The target is HypC, a hydrogenase isoenzymes formation protein from Planctomycetota. The binder is an antibody Fv.

Target sequence: MCLGVPGQVVEWLDRDPVFGRASIEFEGVRRVCHMACVPHAEVGEYVVVHAGIAISLIDSAEAQRLLDELRTLGLDDELPSTGDENRLDTASGELSP

Starting binder: VH: EVHLLESGGNLVQPGGSLRLSCAASGFTGIITYMSWVRQAPGKGLEWVSGVIELTDSTDYADAVKGRFTITRDNSKNTLYLQMNSLRAEDTAIYYCAKTERNLSLTLRVSWGQGTLVTVSS VL: DIQMTQSPSSLSASVGDRVTITCQASQDISKTLAWYQQKPGKAPELRIYDASSLYTGVPSRFSGSGSGTDFTFTISSLQPEDIATYYCQQRYSLPYTFGPGTKVDIK

Numbering runs sequentially along each chain. H: and L: mark the binder's heavy and light chains, and unprefixed residues belong to the target. The site takes in the stretch from D14 to R21, which mixes charged and hydrophobic side chains, along with H34, C37 and I53. All structures and effects here are computed predictions, assessed at the interface, not measurements. Each mutant is compared with the parent sequence, the best design up to that point.

## Mutant 1: H:L54V

The H:L54V mutant is predicted to engage the target less strongly than the parent sequence. In CDR-H2, H:L54 rests against C37 and I53. Valine is shorter and branches next to the backbone, so it may fit this patch poorly, though the mutant cannot be placed reliably enough to tell. Leucine stays.

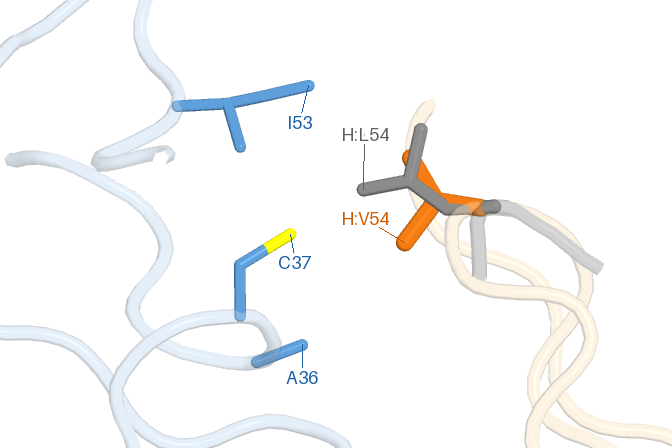
H:L54V overlaid on the parent's pose near A36, C37 and I53, with the old side chain gray, the new one orange and target residues blue. The close-ups each come from a single predicted structure, whose polar contacts are dashed; the text goes by what most predictions agree on, which may be fewer bonds.

## Mutant 2: H:L105R, L:K31A

According to the prediction, H:L105R with L:K31A leaves the binder no better or worse at holding the target. The CDR-H3 arginine keeps leucine's contact with R21 but brings like charges together. Position L:31, in CDR-L1, has no stable contact either way, while L:Y96 gains packing against D16. Small effects may cancel, and neither mutation is kept.

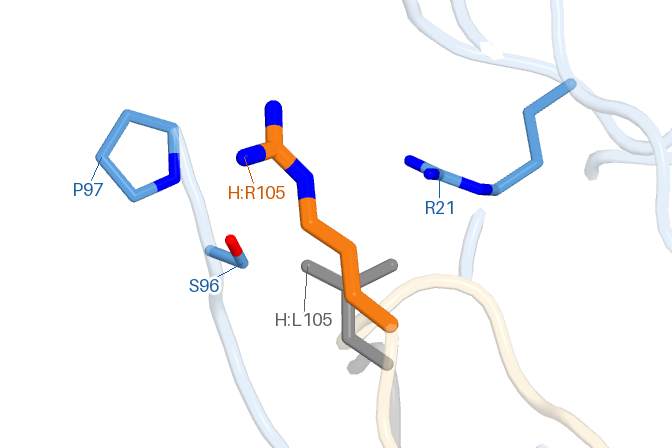
H:L105R near R21, S96 and P97, with the old binder overlaid on the new pose.

## Mutant 3: H:S104P

For H:S104P, the binding outlook is likely neutral. This CDR-H3 serine only grazes D89, so there may be little to lose by replacing it with a rigid proline. The mutant's pose is uncertain, however, and the parent sequence stands.

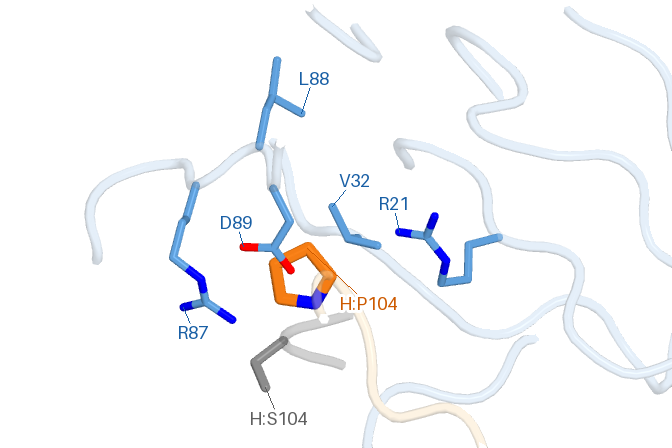
H:S104P overlaid on the parent's pose near R21, V32, R87, L88 and D89.

## Mutant 4: L:D50P, L:Y92F, L:Y96N

With L:D50P, L:Y92F and L:Y96N, predicted affinity goes down. In the parent, L:D50 of CDR-L2 lies near the like-charged D14. In CDR-L3, L:Y92 leans on R15, and L:Y96 hydrogen-bonds to D16 while covering P17 and V18. Asparagine would struggle to do both jobs, but with three mutations and no dependable pose, the cause remains open. All are dropped.

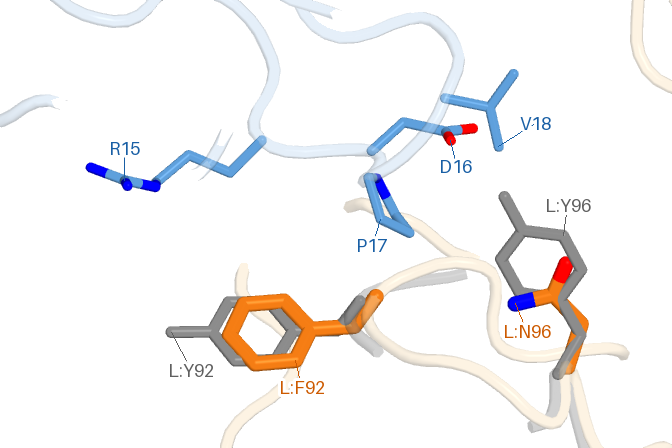
L:Y96N and L:Y92F beside R15, D16, P17 and V18.

## Mutant 5: L:L94R

The L:L94R mutant is expected to bind more weakly than the parent sequence. This CDR-L3 leucine just brushes P17. The mutant has no trustworthy pose, but a charged group is plausibly a poor partner for proline's nonpolar ring. The mutation is set aside.

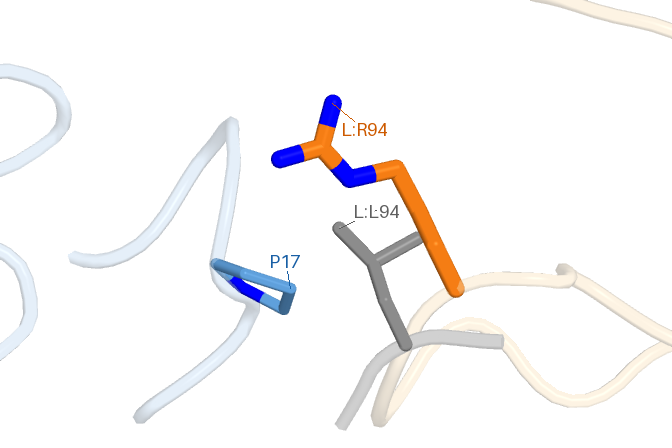
L:L94R beside P17.

## Mutant 6: H:I52N

In the model, H:I52N makes the binder better at holding the target. The CDR-H2 isoleucine sits against V18, whereas the smaller, polar asparagine makes only glancing contact with V18 and A36, and the pose shifts. Lighter contact does not itself explain a gain; the binder may simply settle more favorably. This mutant becomes the parent sequence.

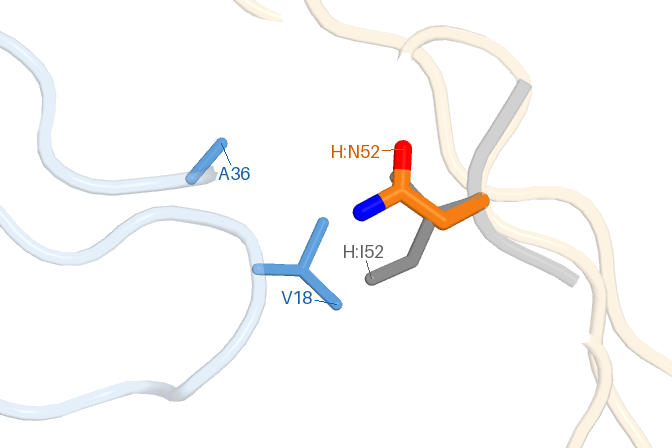
H:I52N beside V18 and A36.

## Mutant 7: H:I30F, H:L54I, H:T55S

For H:I30F, H:L54I and H:T55S together, the predicted binding outlook is strongly negative. H:I30 of CDR-H1 skims I53, while H:L54 and H:T55 both lie against C37. Isoleucine shares valine's early branch, and serine lacks threonine's methyl group, so the fit around C37 may suffer. No reliable pose emerges, no single mutation can be blamed, and none is kept.

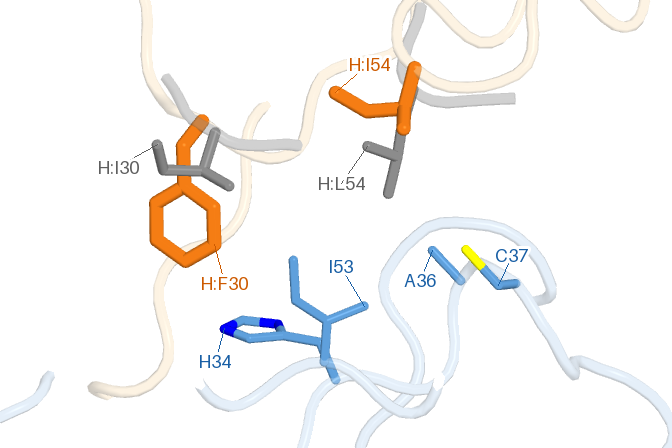
H:I30F and H:L54I overlaid on the parent's pose near H34, A36, C37 and I53.

## Mutant 8: H:L103W, L:R91Y

Combining H:L103W with L:R91Y sends predicted affinity sharply down. H:L103 of CDR-H3 lightly meets H34 and A51, and L:R91 of CDR-L3 forms a salt bridge with D16. Tyrosine cannot supply that charge, and tryptophan may be too bulky. Either could account for the decline, and the mutant's placement is unresolved. Both are discarded.

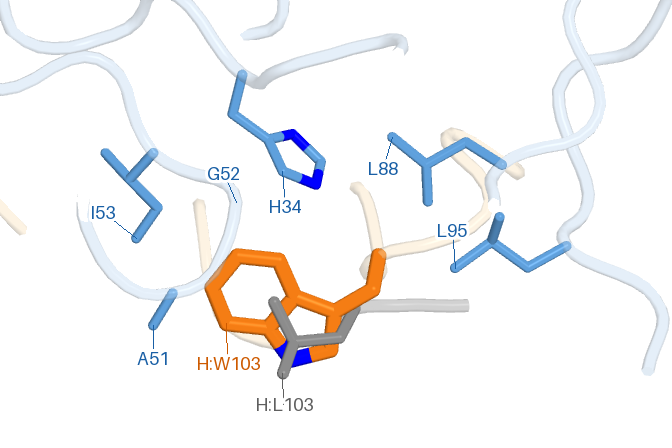
H:L103W overlaid on the parent's pose near H34, A51, G52, I53, L88 and L95.

## Mutant 9: L:L94F

The L:L94F mutant engages the target more strongly than the parent sequence in the prediction. Leucine now sits against P17, and phenylalanine keeps that partner. Aromatic faces stack well on proline rings, which may explain the gain and fits the poorer result with arginine here. L:L94F joins the parent sequence.

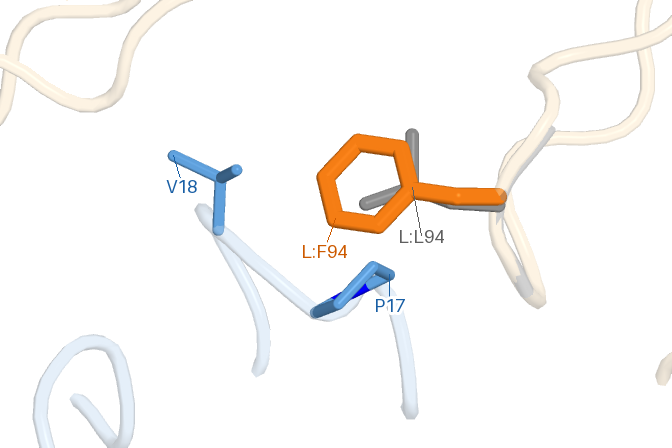
L:L94F beside P17 and V18.

## Mutant 10: L:K31T

L:K31T is computed to leave the binder's hold about the same. Neither lysine nor threonine has a lasting target contact, although H:L105 loses its packing against R21 elsewhere. Position L:31 appears to contribute little, and lysine stays.

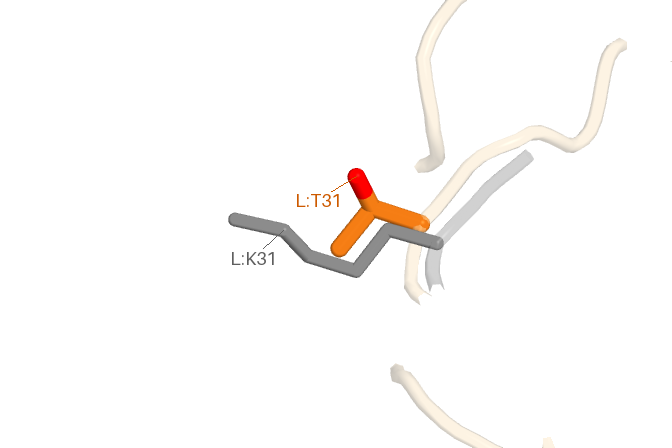
L:K31T, with no target residue close enough to be drawn.

## Mutant 11: H:L105F

The modelled binding outlook for H:L105F is neutral. Leucine contacts R21 and H34; phenylalanine also reaches V32 and C33, and H:N102 gains a backbone hydrogen bond to H34. The extra contacts bring no clear benefit, so a larger footprint need not mean a better design. The parent sequence is unchanged.

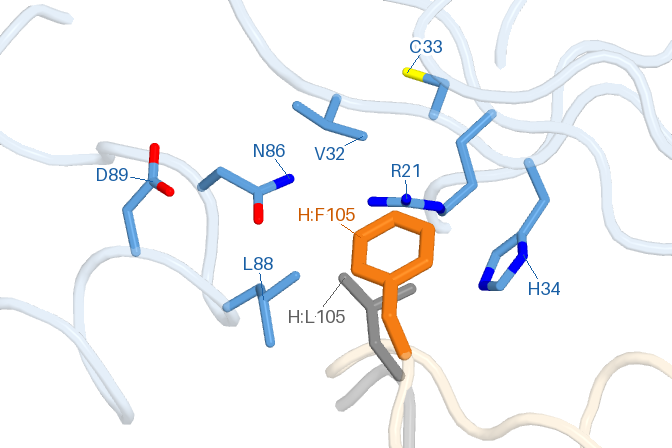
H:L105F among target residues including R21, V32, C33 and H34.

## Mutant 12: H:Y33N

With H:Y33N, predicted affinity falls steeply. This CDR-H1 tyrosine lies against V18 and F19, and the mutant can no longer be positioned with confidence. A short, polar amide probably cannot replace the nonpolar surface that tyrosine offers this hydrophobic pair. The mutation is dropped.

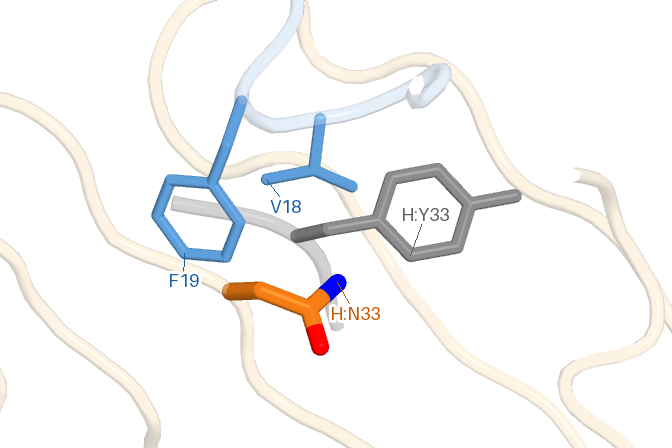
H:Y33N beside V18 and F19.

## Mutant 13: H:R101L, H:L105D

The mutant carrying H:R101L and H:L105D is predicted to bind more strongly than the parent sequence. In CDR-H3, H:R101 contacts F19 and H34 and hydrogen-bonds to the F19 backbone, but it also sits near the positive R21. Leucine retains only the packing on F19 and removes that repulsion. At H:105, aspartate trades leucine's contacts with R21 and H34 for a hydrogen bond to H34, and the pose shifts.

Making this loop less positive may suit the surface around R21, though the two contributions cannot be separated. Both mutations are carried forward.

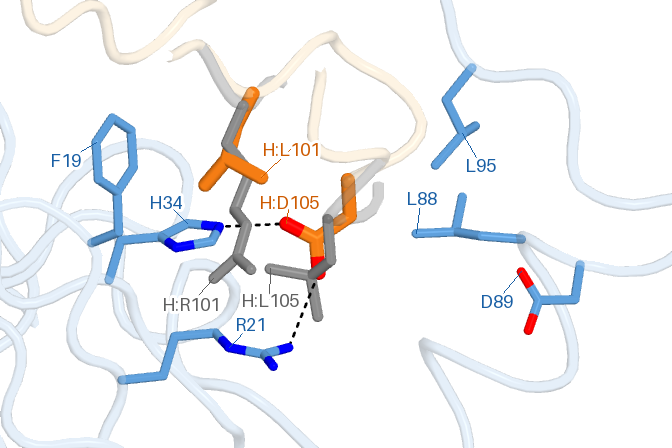
H:L105D and H:R101L among target residues including F19, R21 and H34.

## Mutant 14: H:T32S

According to the prediction, H:T32S makes little difference to the binder's hold. The CDR-H1 threonine has no consistent contact, and serine only brushes F19 in a shifted pose. So faint a contact presumably adds little, and the parent sequence stands.

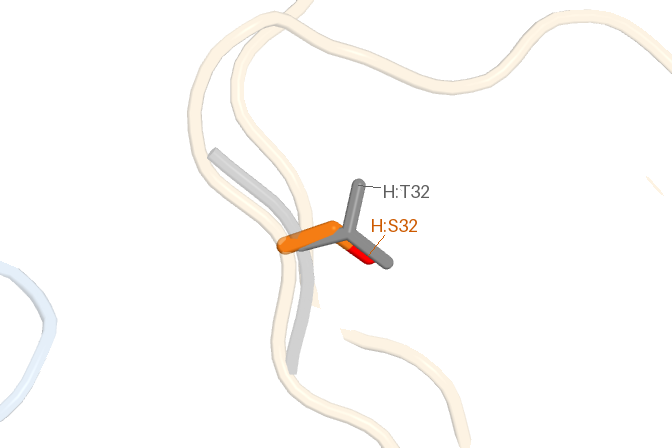
H:T32S with the old binder overlaid on the new pose and no target residue close enough to be drawn.

## Mutant 15: H:I31K, H:Y33T, L:D50F

For H:I31K, H:Y33T and L:D50F, the computed binding outlook is much worse. In CDR-H1, H:I31 meets F19, H34 and A36, while H:Y33 covers V18 and F19. A charged lysine and a small threonine probably weaken this hydrophobic contact, outweighing any relief from removing the charge of L:D50 near D14. Without a dependable pose or separate tests, this remains an inference. None is kept.

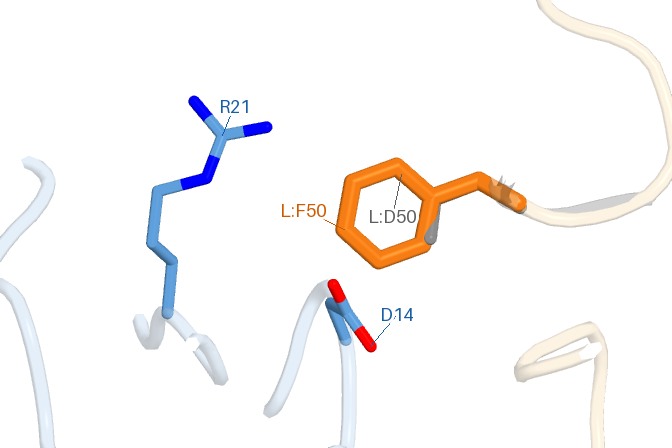
L:D50F overlaid on the parent's pose near D14 and R21.

## Mutant 16: H:T32S, H:Y33L, H:E53V

With H:T32S, H:Y33L and H:E53V, predicted affinity goes up. H:L33 preserves tyrosine's contacts with V18 and F19, and H:S32 now grazes both. Position H:53, in CDR-H2, has no steady partner before or after. As the pose shifts, H:I31 gains contact with I53, and H:N52 and L:F94 close in on V18.

Leucine, unlike asparagine or threonine, seems to supply enough nonpolar surface at H:33. H:T32S was neutral alone, so the gain probably involves the other mutations, but neither is isolated. All three are kept.

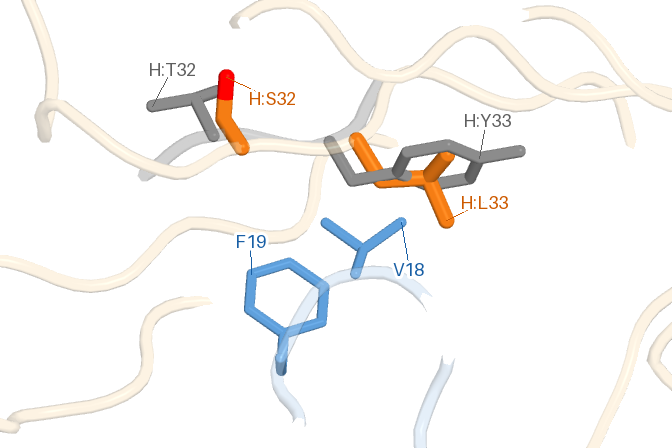
H:Y33L and H:T32S beside V18 and F19.

## What the target favors

The best design carries H:T32S, H:Y33L, H:I52N, H:E53V, H:R101L, H:L105D and L:L94F. It is predicted to bind far better than the starting binder, with moderate confidence in the modelled interface.

Final binder: VH: EVHLLESGGNLVQPGGSLRLSCAASGFTGIISLMSWVRQAPGKGLEWVSGVNVLTDSTDYADAVKGRFTITRDNSKNTLYLQMNSLRAEDTAIYYCAKTELNLSDTLRVSWGQGTLVTVSS VL: DIQMTQSPSSLSASVGDRVTITCQASQDISKTLAWYQQKPGKAPELRIYDASSLYTGVPSRFSGSGSGTDFTFTISSLQPEDIATYYCQQRYSFPYTFGPGTKVDIK

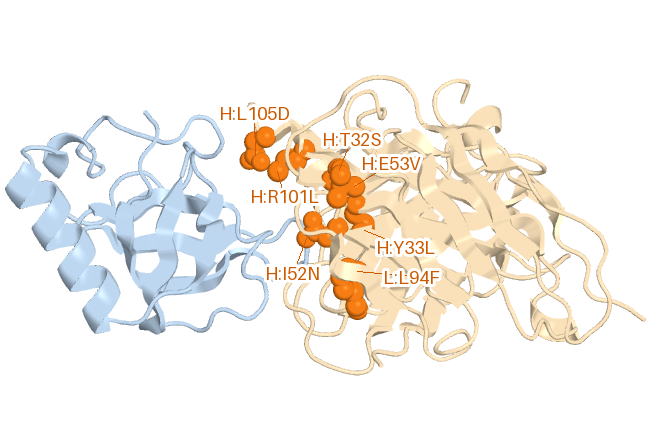
The final complex, with the target pale blue, the binder pale orange and side chains that differ from the start as orange spheres.

The predictions favor nonpolar cover for P17, V18 and F19. H:I31, H:L33, H:T99 and H:L101 gather around F19, with H:33 needing a sizeable hydrophobic side chain, though not necessarily a ring. An aromatic residue suits L:94, against P17 and V18. Nearby, H:L54 and H:T55 hold C37, and H:L103 meets L88.

Polar groups serve at particular spots. D16 takes a salt bridge from L:R91 and a hydrogen bond from L:Y96, with L:Y92 against R15. H:N52 touches V18 and now hydrogen-bonds to the A36 backbone. Near R21, the favored pairing is uncharged H:L101 with acidic H:D105, although the aspartate's hydrogen bond to H34 does not persist in the final model.

The predictions argue against small polar residues at H:33, valine at H:54 and arginine at L:94. More tentatively, since the evidence comes from combined mutations, they discourage putting a charge at H:31 or removing the partners of D16.